A 91-residue minibinder against a polysaccharide pyruvyl transferase family protein

A tyrosine lay on one strand of the target site, its ring and hydroxyl offering both a greasy surface and a polar handle, with a phenylalanine beside it and helices and loops around. The target was a polysaccharide pyruvyl transferase family protein from the Terrabacteria group, possibly a single domain of it. All structures and binding effects here were model predictions, and experiments might show otherwise.

Target sequence: MRRIGISGSYGGLNIGDEAILTCTIAQLRSLVPHAEIVIFSRNADYTRQNYEVDRAVAVRQITRKEIIPEVQQLDLLLLGGGGILYDDEAHTFLREVRIAQQFNIPTFCYAIGAGPLLTPEARQAVREVLTQMNGITVRSIKTKHLLEEVGVDQDIVVTADPALLLTPQPFTDEMLMREGICTERPLIGFSIREPGGAAPGLDESAYHKLIADAAD

Starting binder sequence: GREIDLSKLDFSNGIVGRGDEDDVIIVSFFDFHLVKDDDGDDLVIVFVSVFYDKETGEPLKIVLMLLRFDDDDPSKVEVFTETFTRDELRR

A model of the two together, with the target as the first chain:
Amino acid sequence: MRRIGISGSYGGLNIGDEAILTCTIAQLRSLVPHAEIVIFSRNADYTRQNYEVDRAVAVRQITRKEIIPEVQQLDLLLLGGGGILYDDEAHTFLREVRIAQQFNIPTFCYAIGAGPLLTPEARQAVREVLTQMNGITVRSIKTKHLLEEVGVDQDIVVTADPALLLTPQPFTDEMLMREGICTERPLIGFSIREPGGAAPGLDESAYHKLIADAAD
Amino acid sequence: GREIDLSKLDFSNGIVGRGDEDDVIIVSFFDFHLVKDDDGDDLVIVFVSVFYDKETGEPLKIVLMLLRFDDDDPSKVEVFTETFTRDELRR
């Protein structure tokens, strides 16, 4: 794994999505320290100023011909950054993903939101692209239902919306990142260990039941 | 076969999210791991979502998704998704 791309509505518009991006970058830096991280951002200058990444690509200011080399060299493309799959913008946010799929680069939806999807063009683009992704996680049950209605023919896993944990409860992001904990707000009454602690018997049962035959 | 020892997964460094839907509260964990094999270290992406009954707080189900990327050929992706229901969790 030498080059990882992260695409989404990054560039300072959503503080919650930027905080999750911070956590994601920190985890990848820890696990794959030699891999290049490329952020496909709406505001590359903001991204460059606020993150230690190898490249920030200004996707709204460059042509498809200029984006292809950035995507072609990726080993993995993550699509994230909020409620990005809606009529006016779905095609735009899926551009890098379509290019990655053209080059057989793995693609993965990271807790995205969708809607409204009313136009045939947007619905078709979402259906075609997401069906070919290697994995899909979405921020809500309503998003899952919408993508199923649109005809996305793949498993769709619902995750919680990380932004609900990022509403204003004052902890410094720096302190949480240095401890390796990416919860922005422990106001929900538990740390990452506390979701396990909030369901202690559940974690033990889950681990014993989840010993999956996927490791080699 | 292939087994992942989930007792070795450490979610203390993961991303936690909370959702509030009509009848449920969803708590999700997102994390990255490396799994060693003969050819090198494979990147694994893990999602765990725990669904709780909104009124009682009791766990209803756990949904697990793992994606494993081959270090030598990242285009070789293994995907595992599993759901554990309330009855399975109580055993």

Each variant was made from the running best, initially the starting design. The first mutation was Phe51Ala, on the binder's third strand, where the phenylalanine had rested against target Ile141. This variant was predicted to bind the target worse. Alanine kept no steady contact, the binder shifted, and packing was also lost between binder Ile26 and target Ile141 and between binder Ser28 and target Ala160. The ring had probably supported a small hydrophobic cluster that a methyl group could not. Phe51 stayed.

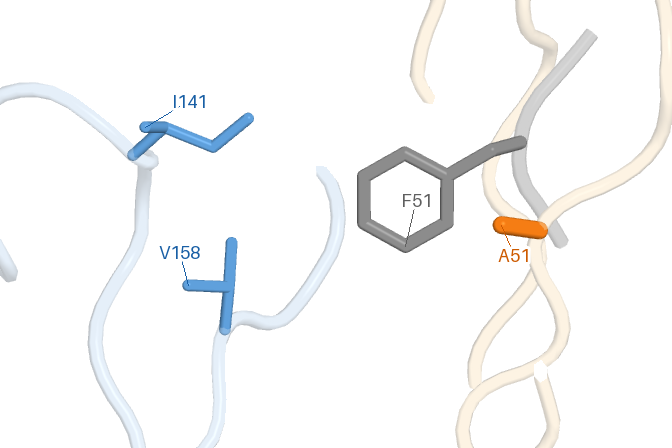
Phe51Ala near target Ile141 and Val158, with the old side chain in gray, the new one in orange and target residues in blue. Only one of the repeated predictions is pictured each time, with dashes for its possible hydrogen bonds; the text follows the consensus of the predictions, so the two can differ.

Arg18Glu reversed a charge on the binder's first strand, where arginine had lain against target Leu165. After this mutation, predicted affinity was about the same. Glutamate only brushed target Leu164, and the shifted binder gave up contacts with target Gln27, Cys23 and Ile141. Those losses did not explain the even result, but the charge here seemed to matter little. Arginine was retained.

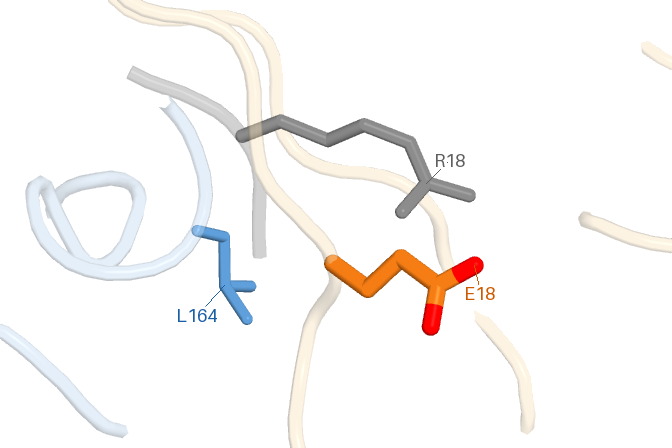
Arg18Glu beside target Leu164, with the old binder laid onto the new pose.

Val50Leu lengthened a side chain on the binder's third strand that had just grazed target Leu202. The variant showed essentially unchanged binding in the model. Leucine grazed target Tyr207 instead, and binder Val77 came away from target Pro106. Trading one marginal contact for another apparently added little, and the mutation was dropped.

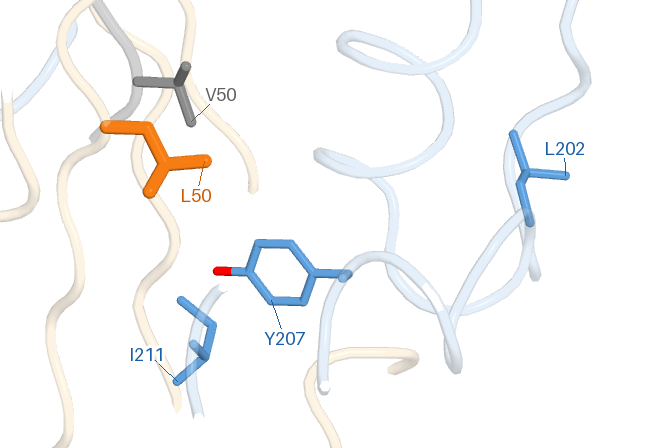
Val50Leu with target Leu202, Tyr207 and Ile211.

Gly17Thr and Arg91Gln came together. On the binder's first strand, Gly17 had lightly touched target Ala160, Asp161, Pro162 and Leu165, while Arg91, at the binder's end, had no steady contact. Carrying both, the binder was predicted to be stronger than the running best. Threonine settled against target Pro162 and Leu165, and binder Phe80 reached target Ala214, although binder Val77 left target Pro106. Gln91 stayed clear of the target. A small branched side chain filling the space left by glycine was the likeliest explanation, though neither mutation was tested alone. Both were carried forward.

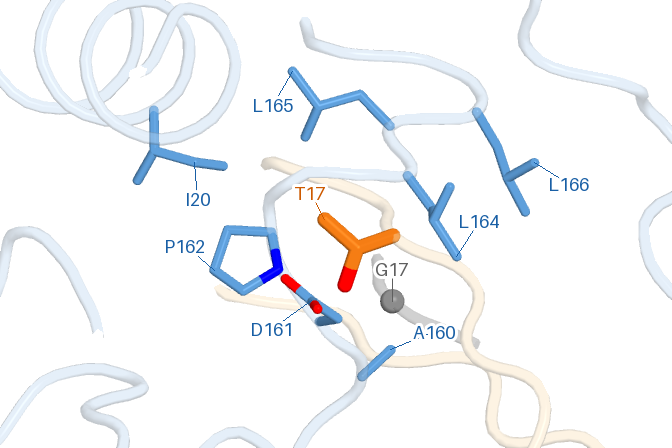
Gly17Thr among target Ile20, Ala160, Pro162, Leu165 and their neighbors.

Ser28Lys was paired with Gln91Asn. Ser28, on the binder's second strand, had sat against target Thr159 and hydrogen-bonded to the backbone of target Ala160, whereas Gln91 had no steady partner. The mutations severely compromised predicted affinity. The binder could no longer be placed with confidence, so no new contacts could be read. A long, charged lysine probably could not fit where serine had approached the target backbone, although the change at position 91 could not be ruled out. Neither was kept.

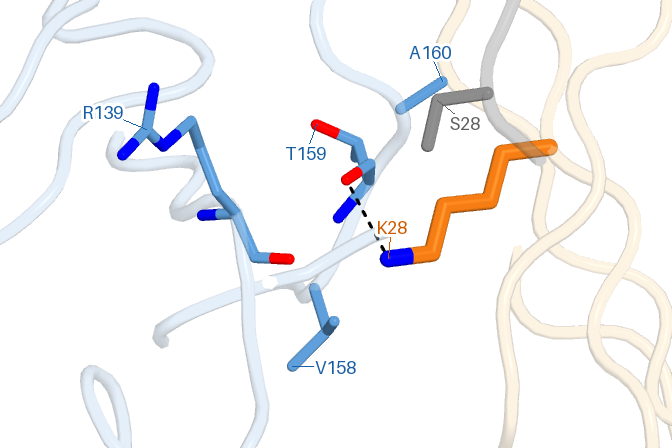
Ser28Lys with target Arg139, Val158, Thr159 and Ala160.

Phe11Arg and Phe30Tyr changed two binder rings, one in a loop against target Ile192 and one on the second strand against target Tyr110. These mutations within the binding region disfavored modelled binding. Arg11 only skimmed target Phe171, Ser191 and Glu194. Tyr30 left target Tyr110 to lean on Ile20 and hydrogen-bond to Thr24, and binder Val27 met target Ile181. The new contacts presumably failed to repay the lost hydrophobic packing, with either mutation possibly responsible. Both phenylalanines stayed.

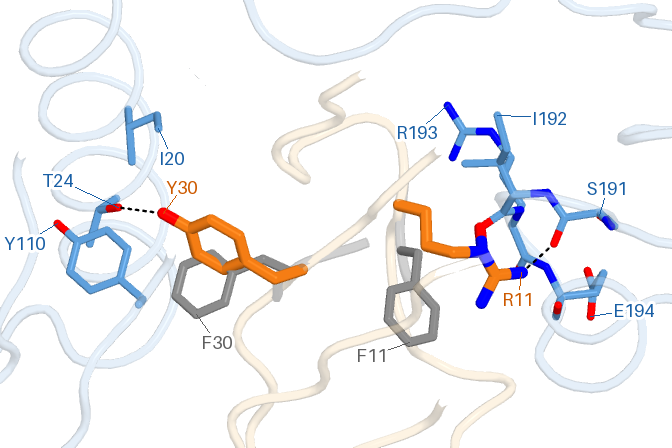
Phe11Arg and Phe30Tyr with target Ile20, Thr24, Tyr110 and the stretch from Ser191 to Glu194.

Arg18Ala shortened the binder's first-strand arginine, which in the running best had only faint contact with target Ala160, Asp161 and Leu164. This variant was expected to bind the target about as well. Alanine lightly touched target Ala160, Leu164 and Leu166. Binder Glu21 gained a hydrogen bond to the backbone of target Lys142, while some packing elsewhere was lost. As with glutamate, the result suggested that this side chain contributed little. The running best was unchanged.

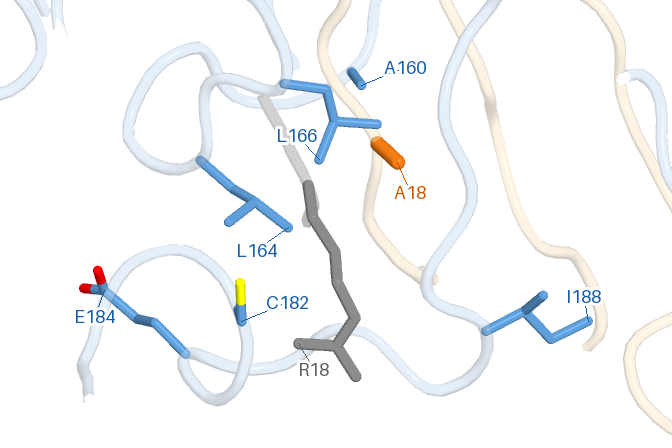
Arg18Ala with target residues including Ala160, Leu164 and Leu166.

Gly1Thr and Ser75Arg altered the binder's first residue, which had brushed target Ala215, and a loop serine that had brushed target Asn104 and Pro106. After these mutations, computed affinity was much the same. Thr1 had no steady contact, while Arg75 lay along target Pro106 and hydrogen-bonded to the backbone of target Phe103. Binder Leu6 and Ile62 lost target Tyr207 and Leu202, respectively, so gains and losses may have cancelled. The pair was set aside.

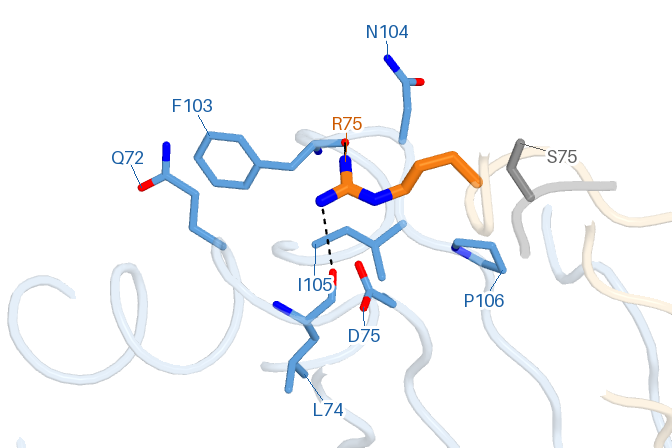
Ser75Arg near target Phe103, Asn104, Pro106 and surrounding residues.

Glu3Tyr replaced a binder loop glutamate that had rested on target Ile211 and Ala215. The variant showed far poorer predicted binding. No reliable arrangement of the complex emerged, leaving no contacts to explain why. The ring may have been too bulky, or the lost charge may have mattered. Glu3 was kept.

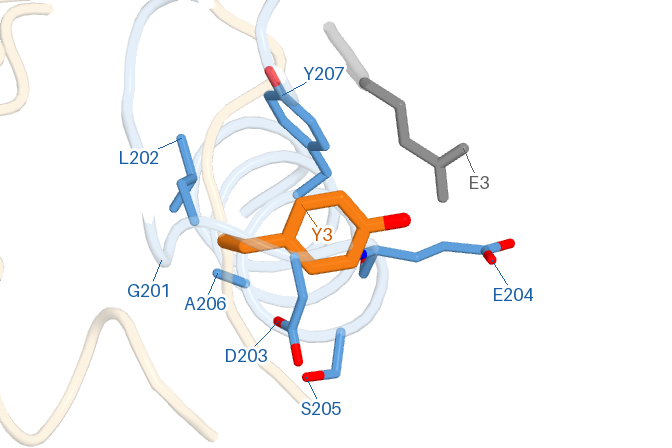
Glu3Tyr, laid onto the earlier design's pose, beside target Gly201 through Tyr207.

Gly14Ala added a methyl group in a binder loop that had grazed target Gln27 and Pro168. Carrying it, the binder was modelled as stronger than the running best. Alanine still only grazed target Gln27, but the binder moved: its Pro74 met target Met1 and its Val77 regained target Pro106, while its Ile62 and Leu64 left target Leu202 and Leu210. The local contacts did not explain the gain. Alanine restricts the backbone more than glycine and may have steadied the loop. It was carried forward.

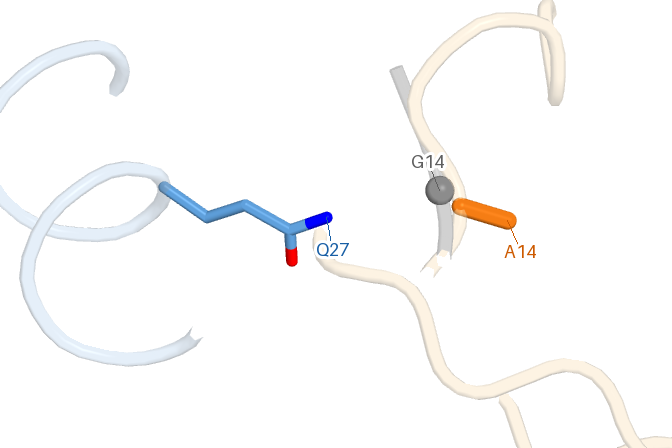
Gly14Ala beside target Gln27, with the old binder laid onto the new pose.

Phe84Tyr added a hydroxyl to a ring on the binder's fifth strand that had no steady target contact. The mutation left predicted affinity about where it was. Tyrosine reached target Leu210, and binder Arg18 formed a backbone-to-backbone hydrogen bond with target Leu164. Why these additions brought no benefit was unclear, a reminder that extra contacts need not improve a design. Phe84 stayed.

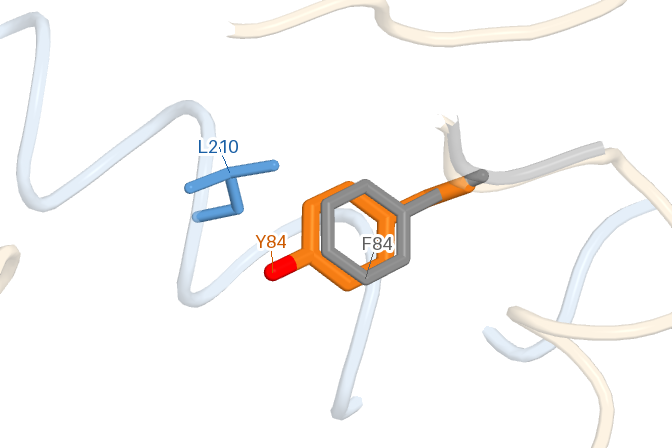
Phe84Tyr beside target Leu210, with the old binder laid onto the new pose.

Leu34Arg and Phe47Gln made two binder strand positions polar. Leu34, on the second strand, had touched target Leu31, and Phe47, on the third, had covered target Phe108, Tyr110 and Thr137. Together these interface mutations strongly disfavored binding in the model. The binder's position became uncertain. Burying a charge or an amide against greasy side chains costs favorable interactions with water, which plausibly explained the loss, though the two effects could not be separated. Both were discarded.

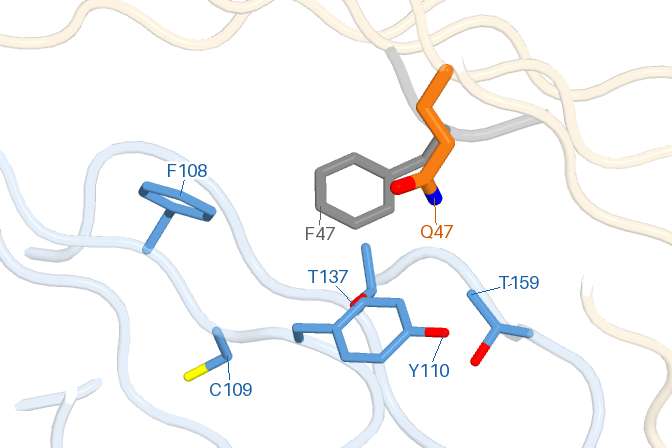
Phe47Gln, laid onto the earlier design's pose, with target Phe108, Cys109, Tyr110, Thr137 and Thr159.

Ser12Arg and Thr17Tyr enlarged a binder loop serine with no steady contact and the first-strand threonine that had rested on target Leu165. This variant was predicted to bind the target far worse. Arg12 skimmed target Arg185 and Leu187, Tyr17 pressed against target Ala111, Ala160 and Leu165, and binder Tyr52 reached target Pro200. A space suited to threonine may have taken tyrosine only by displacing the binder, or the two arginines may have repelled each other. Neither mutation was kept.

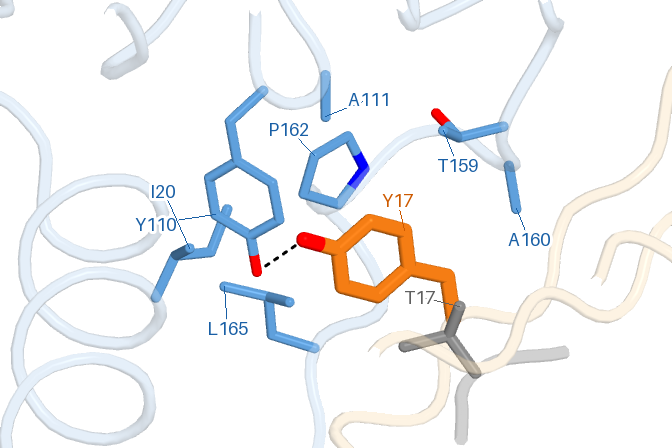
Thr17Tyr among target Tyr110, Ala111, Ala160, Leu165 and nearby residues.

Phe47Val came with Ile62Glu. Binder Phe47 had covered target Phe108, Tyr110 and Thr137, while Ile62, on the binder's fourth strand, by then had no steady contact. After these mutations, predicted affinity was higher. Val47 kept only target Thr137, and Glu62 lay against target Ile188. Binder Phe30 gained target Phe108, binder Met65 gained target Ile136, and binder Asp71 hydrogen-bonded to the backbone of target Met1, while binder Thr17 and Glu21 lost target Leu165 and Ser140. Unlike glutamine, valine kept the position hydrophobic, and its smaller size may have let its neighbors settle closer. Glu62 may also have helped. Both were carried forward.

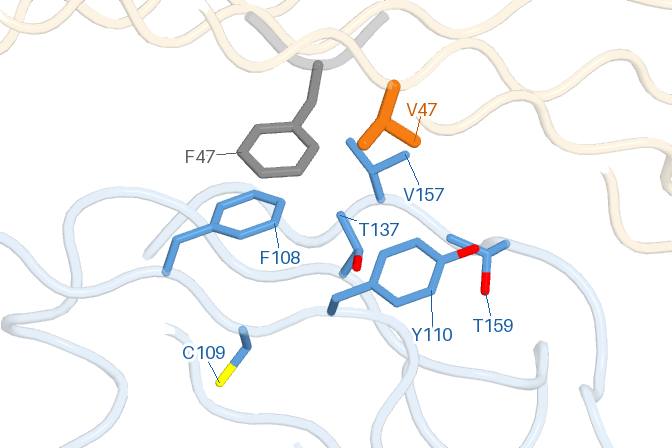
Phe47Val with target Phe108, Tyr110, Thr137 and their neighbors.

Glu62Arg and Phe80Val changed the binder glutamate lying on target Ile188 and a fifth-strand ring that no longer had a steady contact. The variant showed roughly unchanged predicted binding. Arg62 found no lasting partner, while Val80 met target Ile192. Binder Val16 gained a backbone hydrogen bond with target Leu166, but contacts with target Glu179 and Ile181 were lost. Either the glutamate was dispensable or the valine compensated for its loss. The pair was not adopted.

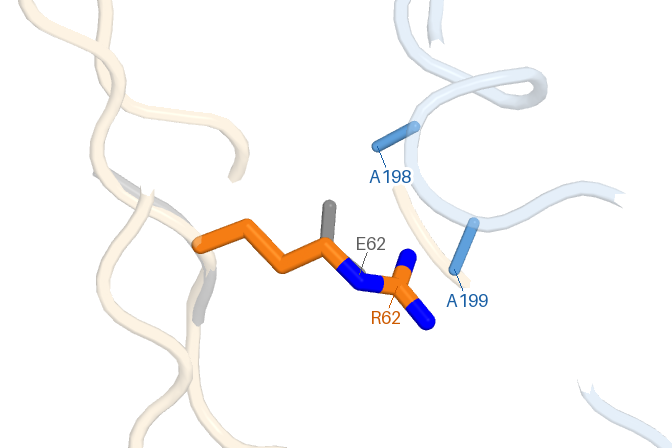
Glu62Arg near target Ala198 and Ala199, with the old binder laid onto the new pose.

The best design overall carried Gly14Ala, Gly17Thr, Phe47Val, Ile62Glu and Arg91Gln. It was predicted to bind far better than the start, with a confidently modelled interface.

Final binder sequence: GREIDLSKLDFSNAIVTRGDEDDVIIVSFFDFHLVKDDDGDDLVIVVVSVFYDKETGEPLKEVLMLLRFDDDDPSKVEVFTETFTRDELRQ

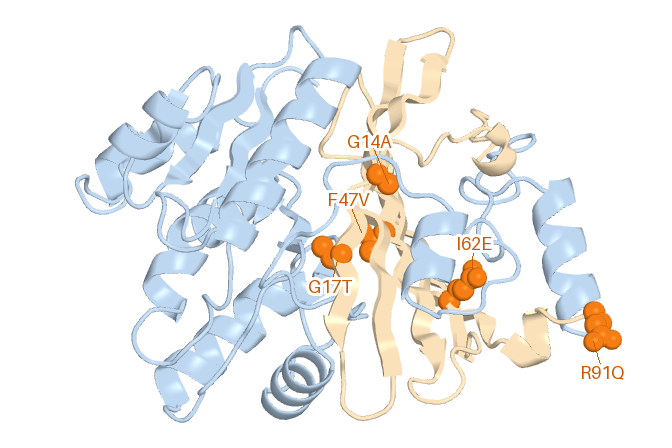
The whole final complex, with the target in pale blue, the binder in pale orange and side chains that differ from the start as orange spheres.

The predictions favored a binder whose strands presented a broad hydrophobic face. Binder Phe30 covered target Phe108 and Tyr110, binder Phe32 and Leu34 met the target helix from Thr24 to Leu31, and binder Met65, Leu67 and Phe69 extended the face across target Val157, Phe108 and Pro106. Single mutations supported keeping binder Phe51 and Glu3, although neither held a steady contact in the final complex, and preferred alanine to glycine at 14.

Paired mutations suggested, less firmly, that the binder needed a small hydrogen-bonding residue at 28, a modest one such as threonine at 17, and nonpolar residues at 11, 30, 34 and 47, where valine sufficed at 47. Binder positions 18, 50 and 84 tolerated the changes tried. Above all, the predictions favored avoiding bulky side chains against the target loop from Thr159 to Leu165, and keeping charged or polar groups off the greasy surface around target Leu31, Phe108 and Tyr110.